# Mutations in an antibody Fv designed against an IS30-like HTH protein

The target was the transposase IS30-like HTH domain-containing protein from Eubacteriales.

Target sequence: MSKRHLMLKDRMELERLYGKGFGAAEIATKLKVHRSTVYNELKRGDTGEMDENGRFGYSAELAQQRLLENYRQRRTARA

Starting Fv, with the heavy and light chains each numbered sequentially: VH: QVQLVQSGAEVKKPGSSVKVSCKASGYTFIDYVIHWVRQAPGQGLEWMGEIYPRLIMIDYNQRFKGRVTITADESTSTAYMELSSLRSEDTAVYYCARGLEDASLVLGIWGQGTLVTVSS VL: DIVMTQTPLSLSVTPGQPASISCRSSQSLVDIDGDTYLHWYLQKPGQSPQLLIYEVSNRYSGVPDRFSGSGSGTDFTLKISRVEAEDVGVYYCMQTNEGPDTFGQGTKLEIK

This is the structural model for those sequences.
Amino acid sequence: MSKRHLMLKDRMELERLYGKGFGAAEIATKLKVHRSTVYNELKRGDTGEMDENGRFGYSAELAQQRLLENYRQRRTARA
Amino acid sequence: QVQLVQSGAEVKKPGSSVKVSCKASGYTFIDYVIHWVRQAPGQGLEWMGEIYPRLIMIDYNQRFKGRVTITADESTSTAYMELSSLRSEDTAVYYCARGLEDASLVLGIWGQGTLVTVSS
Amino acid sequence: DIVMTQTPLSLSVTPGQPASISCRSSQSLVDIDGDTYLHWYLQKPGQSPQLLIYEVSNRYSGVPDRFSGSGSGTDFTLKISRVEAEDVGVYYCMQTNEGPDTFGQGTKLEIK
Repeated sequence: MSKRHLMLKDRMELERLYGKGFGAAEIATKLKVHRSTVYNELKRGDTGEMDENGRFGYSAELAQQRLLENYRQRRTARA
Repeated sequence: QVQLVQSGAEVKKPGSSVKVSCKASGYTFIDYVIHWVRQAPGQGLEWMGEIYPRLIMIDYNQRFKGRVTITADESTSTAYMELSSLRSEDTAVYYCARGLEDASLVLGIWGQGTLVTVSS
Repeated sequence: DIVMTQTPLSLSVTPGQPASISCRSSQSLVDIDGDTYLHWYLQKPGQSPQLLIYEVSNRYSGVPDRFSGSGSGTDFTLKISRVEAEDVGVYYCMQTNEGPDTFGQGTKLEIK
């Protein structure tokens, strides 16, 4: 499973493709990742609001922020 | 217990549509991908498409795109598959299946199947 | 689409004897991270399919240890070390590496 860490540029490309209405399988092919990685990433950057394609929106910036916040929380718990 | 219970058997005429339901229980509905697979009599298995209800993300096998519509209703924990413009070769048992874990594509839990018969 | 080819398509086995089923894919099922998306299902007579093995070699909960999976790349094998009457049915391999997800044609196992 698991995709290695998507870089911010990968998340921005995912956001662009998703905004065009592409499905998970096609996004996976274009990004050269597994379909489950796409689902997990979309969940990470889920905006909580419906987009124009009738799906919950995705934000690359939000996904990046949540990843960084997760790291901070893990460091704090270890302290 | 995790369970998928499908709607009952249907007999349809060519050119009509059928909508099969798949009611989920025993788990958090939106966290798992629901897949649809069919099996014509005496034949193998054919993946039709999937929905991830958390995101309302839907993917179709291109062989069915244009005739198949997959939806989900979170409030009733029910997924649906509708197949239109039915032909005799659409006679099959239609299964729903849930992923093994969150975002998983491994078909861990299967419904009991729904026989759809298309005849004149 | 990835084509999955099973051999044999039919298998008749004396109880207590081993059985082996081959599955070949038209392209590698290994992703960039080394995960391999090949799974095995059993459909017993009159029943829905059930998961046996996922990701080549992982037995699903409750599956007896006489079932094992192996292989890599494009060539995969399901083995039953000692066939029992309850093992009768049709075995399917499935790939989920690239959509659309596809199944092998099935291998029918019968008891002699």

Every structure and binding outcome described here was predicted by computation rather than measured.

## 1. Heavy D59I

The heavy D59I mutant was expected to be a far weaker binder than the starting design, which remained the current lead. Heavy Asp59, in CDR-H2, had formed a hydrogen bond to the backbone of target Ala25. Isoleucine has no polar group to make that bond, which may explain why the mutant could not be placed reliably on the target.

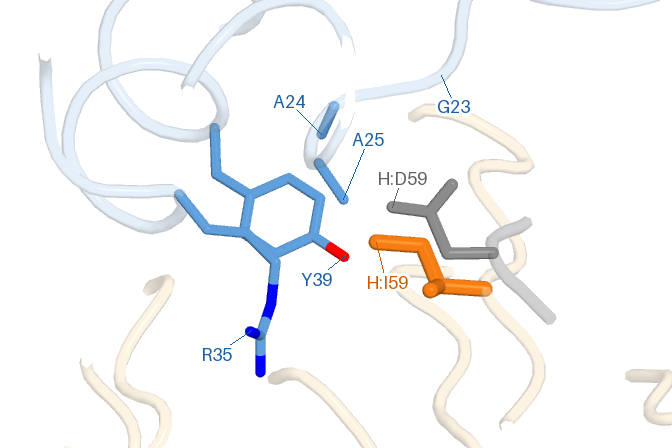
Heavy D59I near target Ala25, Arg35 and Tyr39, with the old side chain in gray, the new one in orange and target residues in blue. Each close-up shows one of several predicted models, with close polar atoms joined by dashes; the discussion ignores those that don't recur across predictions.

## 2. Heavy D59S

Heavy D59S was also expected to give a much weaker binder, and its binding geometry was uncertain. Serine can form hydrogen bonds, but it is shorter than aspartate and uncharged. The two substitutions together suggested that this position needed the reach or charge of the carboxylate.

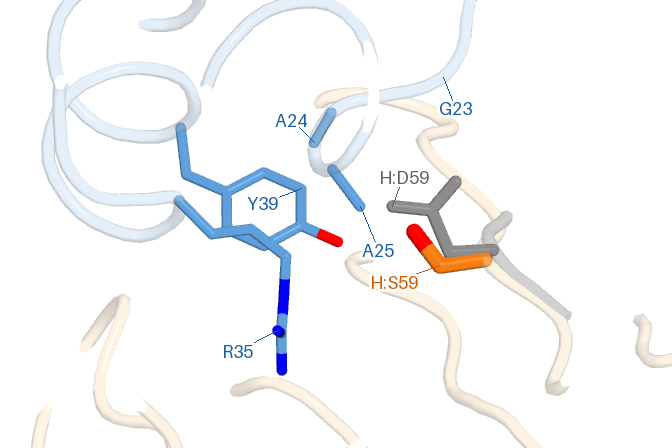
Heavy D59S laid onto the earlier design's pose, near target Ala25, Arg35 and Tyr39.

## 3. Heavy Y52L

With heavy Y52L, the Fv was expected to be a stronger binder, and it became the current lead. Leucine packed against target Tyr39 from CDR-H2, as tyrosine had. Nearby, heavy Arg54 no longer lay close to the similarly charged target Lys43. The smaller side chain may have preserved the hydrophobic contact while letting the loop ease this repulsion.

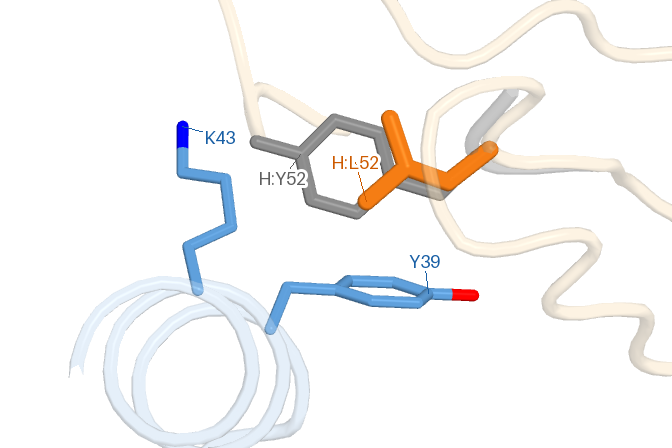
Heavy Y52L beside target Tyr39 and Lys43.

## 4. Light T96G/N97D

The light T96G/N97D mutant was expected to be a far weaker binder than the current lead. In CDR-L3, the backbone of light Thr96 had hydrogen-bonded to target His34, which light Asn97 only grazed. No dependable complex emerged for the mutant. Glycine may have loosened the loop, or the added charge may have been unfavorable, but the effects could not be separated.

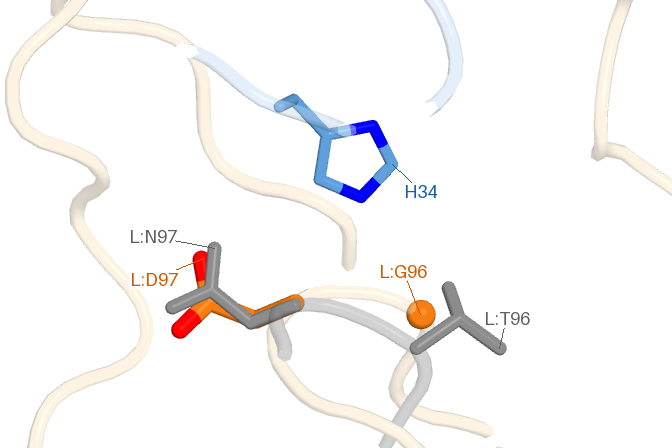
Light T96G/N97D beside target His34.

## 5. Heavy D31G

A much weaker binder was expected from heavy D31G, and the mutation was dropped. Heavy Asp31, in CDR-H1, had made no consistent contact with the target, yet the mutant's placement was uncertain. The contacts did not explain this result.

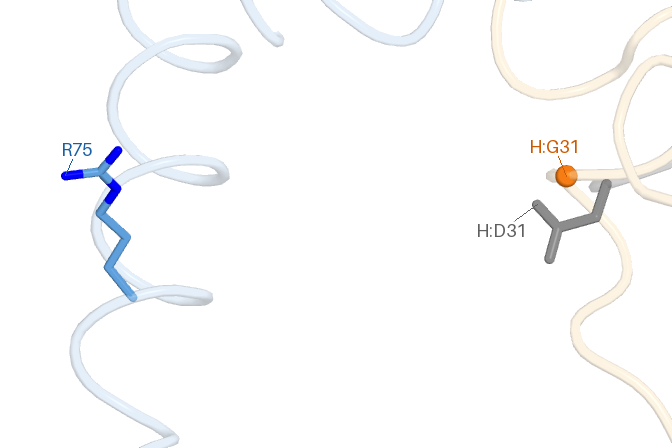
Heavy D31G with target Arg75.

## 6. Heavy I56G/A103S

Heavy I56G/A103S was expected to make the Fv a far weaker binder. Heavy Ile56, in CDR-H2, had rested against target Met50 and Phe56, while heavy Ala103, in CDR-H3, brushed target Ser36, Tyr39 and Asn40. The mutant had no well-defined binding mode. Loss of hydrophobic packing was a plausible cause, although neither mutation was examined alone.

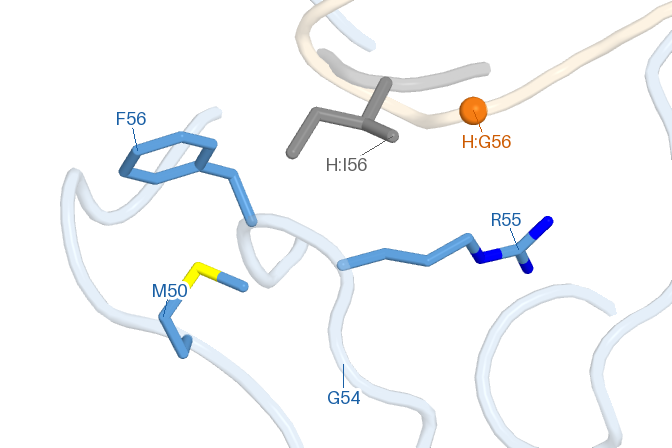
Heavy I56G near target Met50, Arg55 and Phe56.

## 7. Heavy V33T

The heavy V33T mutant was expected to be a much weaker binder and was set aside. Heavy Val33, in CDR-H1, had packed against target Tyr39, whereas threonine yielded no trustworthy model of the complex. Because threonine has nearly the shape of valine, with a hydroxyl replacing one methyl, the site appeared to require a nonpolar surface.

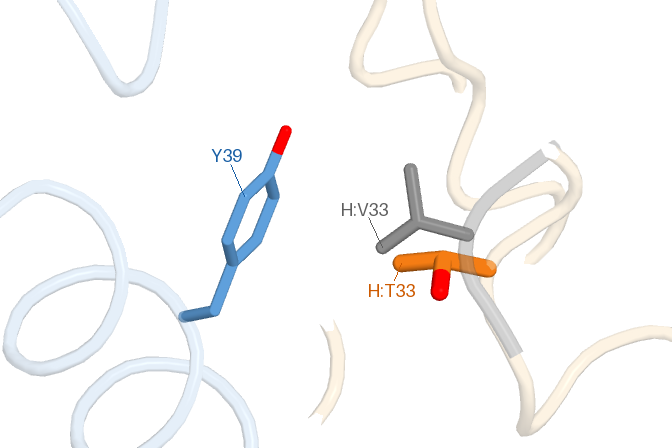
Heavy V33T beside target Tyr39.

## 8. Light D33N

Light D33N was expected to give a comparable binder, so the current lead was retained. Light Asp33, in CDR-L1, had contacted target Lys3 and hydrogen-bonded to the backbone of target Arg4. Asparagine kept both interactions and added packing against Arg4, suggesting that the negative charge was dispensable even beside these basic residues.

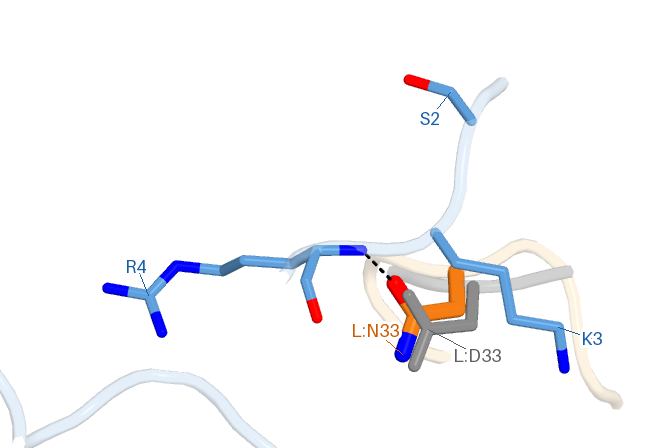
Light D33N near target Ser2, Lys3 and Arg4.

## 9. Heavy L55H

The heavy L55H mutant was expected to be a stronger binder and replaced the current lead. Heavy Leu55, in CDR-H2, had packed against target Leu42 and Asp46 and shared a backbone hydrogen bond with target Phe56. Histidine instead packed against target Tyr18, Leu42 and Phe56 and hydrogen-bonded to Asp46. Its polar ring probably suited a patch where aromatic residues adjoin a carboxylate.

Neighboring contacts changed too. Heavy Arg54 gained a salt bridge to target Asp46 and packed against both it and Phe56. Heavy Ile56 lost its contacts with target Met50 and Phe56, and heavy Met57 lost its contact with target Arg55.

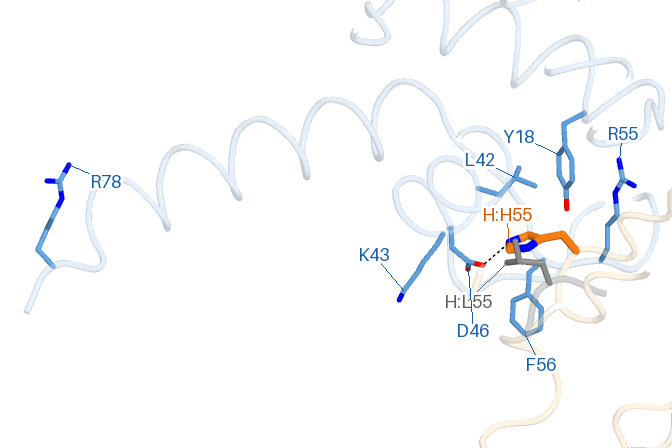
Heavy L55H among target Tyr18, Leu42, Asp46 and Phe56.

## 10. Light Y37F

With light Y37F, the Fv was expected to be neither a stronger nor a weaker binder, and the mutation was not kept. Both side chains packed against target His34 from CDR-L1. The aromatic ring therefore seemed sufficient, with little contribution from the hydroxyl.

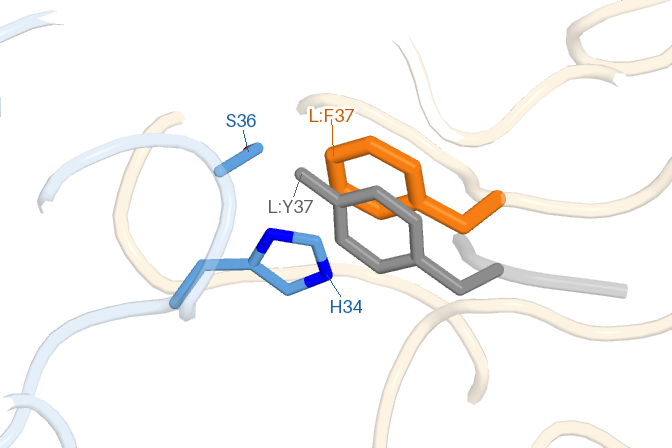
Light Y37F beside target His34 and Ser36.

## 11. Heavy R54K/I56L

A weaker binder was expected from heavy R54K/I56L, leaving the current lead in place. Like arginine, heavy Lys54 formed a salt bridge with target Asp46 and had packing and a backbone hydrogen bond with target Phe56. However, it no longer packed against Asp46, and heavy His55 lost its hydrogen bond to that residue. Heavy Ile56 had packed against target Arg55, whereas leucine only skimmed Gly54 and Arg55. Either conservative mutation could have disturbed the fit of CDR-H2.

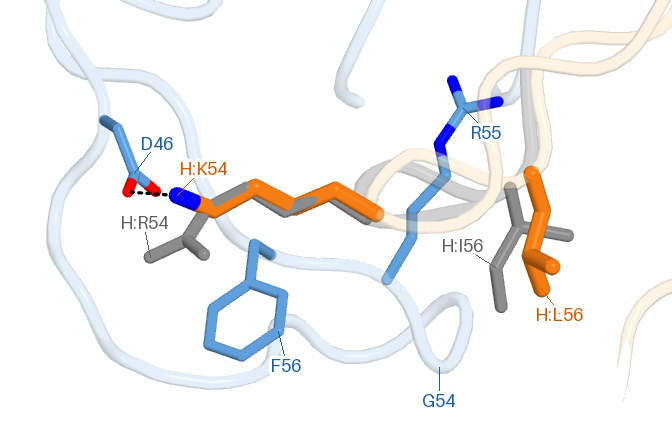
Heavy R54K/I56L near target Asp46, Gly54, Arg55 and Phe56.

## 12. Heavy S104P/light D101L

The heavy S104P/light D101L mutant was expected to be a stronger binder and became the current lead. Heavy Ser104 had lacked a persistent target contact, but proline packed against target Ser36 and Tyr39. The backbones of heavy Glu101 and Asp102 gained hydrogen bonds to target Lys43 and Asn40, respectively, and light Asp35 gained packing against target Lys3.

In CDR-L3, the salt bridge from light Asp101 to target Arg35 gave way to a glancing leucine contact. Heavy Ala103 and Leu105 lost packing against target Tyr39 and Arg35, respectively, and light Asp33 lost its hydrogen bond to the target Arg4 backbone. Proline may have held CDR-H3 in a favorable shape, but neither mutation could be credited alone.

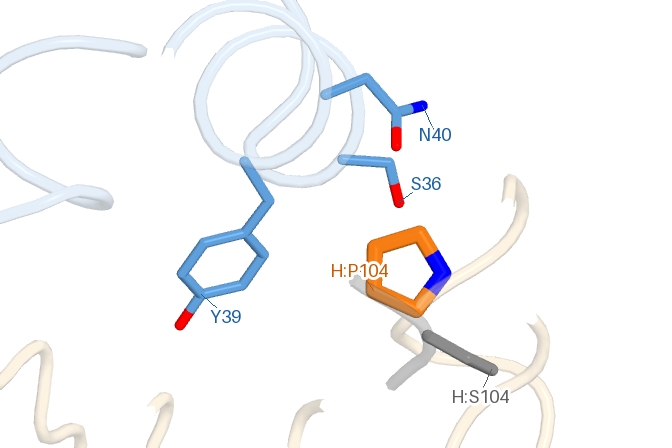
Heavy S104P beside target Ser36, Tyr39 and Asn40.

## 13. Light I32P

Light I32P was expected to yield a binder of similar strength and was not carried forward. Light Ile32 had packed against target Lys32, whereas proline made no lasting contact, and light Asp35 lost its packing against target Lys3. These CDR-L1 contacts apparently contributed little.

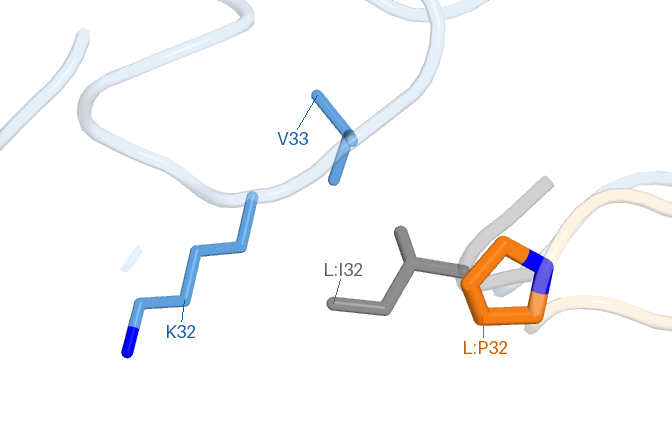
Light I32P near target Lys32 and Val33.

## 14. Heavy R54N

With heavy R54N, the Fv was expected to be a far weaker binder than the current lead. Asparagine still packed against target Phe56 and formed a backbone hydrogen bond with it, but the salt bridge to target Asp46 became a hydrogen bond. Heavy His55 also lost its hydrogen bond to target Asp46, and heavy Asp102 its salt bridge to target Lys43. Arginine's charge and length probably supported this wider network.

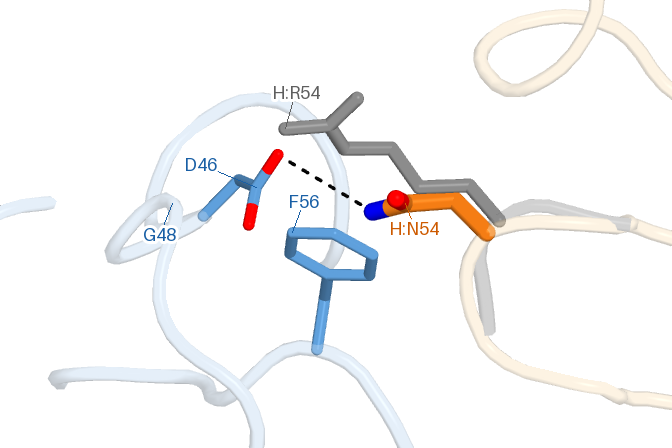
Heavy R54N near target Asp46, Gly48 and Phe56.

## 15. Light D33F

The light D33F mutant was expected to be about as strong a binder as the current lead, which was retained. Light Asp33 had by then been hydrogen-bonded to target Thr37, while phenylalanine made only marginal contact with target Arg4. Light Asp31 lost its packing against target His34, and light Asp35 its packing and salt bridge with target Lys3. As with D33N, this part of CDR-L1 appeared tolerant of change.

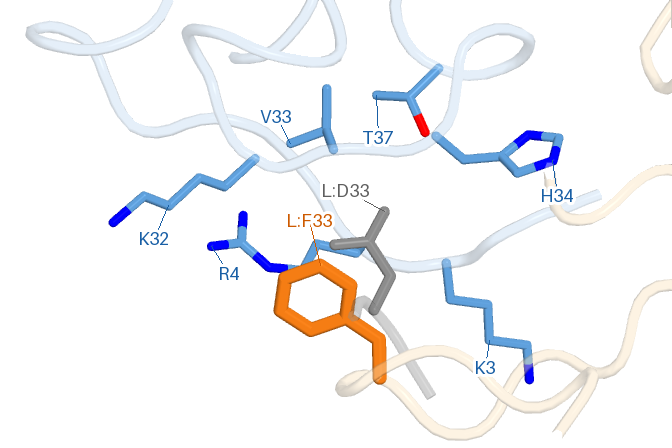
Light D33F near target Lys3, Arg4, His34 and Thr37.

## The final design and what the predictions favored

The best design carried heavy Y52L/L55H/S104P and light D101L. It had a confidently modelled interface and was expected to be a far stronger binder than the starting Fv.

Final sequence: VH: QVQLVQSGAEVKKPGSSVKVSCKASGYTFIDYVIHWVRQAPGQGLEWMGEILPRHIMIDYNQRFKGRVTITADESTSTAYMELSSLRSEDTAVYYCARGLEDAPLVLGIWGQGTLVTVSS VL: DIVMTQTPLSLSVTPGQPASISCRSSQSLVDIDGDTYLHWYLQKPGQSPQLLIYEVSNRYSGVPDRFSGSGSGTDFTLKISRVEAEDVGVYYCMQTNEGPLTFGQGTKLEIK

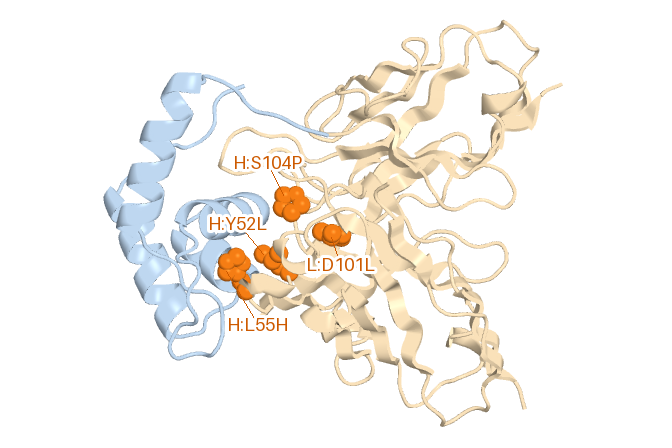
The final complex, with the target in pale blue, the binder in pale orange and side chains that differ from the start as orange spheres.

The predictions favored an interface carried mainly by the heavy chain. Nonpolar side chains at heavy Val33, Leu52, Met57, Pro104 and Leu105 surrounded target Tyr39. Complementary charges flanked this core, with heavy Glu50 and Asp59 meeting target Arg35 and heavy Asp102 meeting target Lys43. Target Asp46 and Phe56 were best served by a long, basic arginine at heavy position 54 and a hydrogen-bonding histidine ring at 55. At target His34, the favored designs kept the backbone hydrogen bond from light Thr96 and an aromatic ring at light position 37, while light positions 32 and 33 were permissive.

The predictions argued against adding polarity at heavy Val33, removing the carboxylate of heavy Asp59 or shortening heavy Arg54. They also counseled caution with glycine in the loops, since every mutant that introduced it, alone or with another mutation, was expected to be a far weaker binder.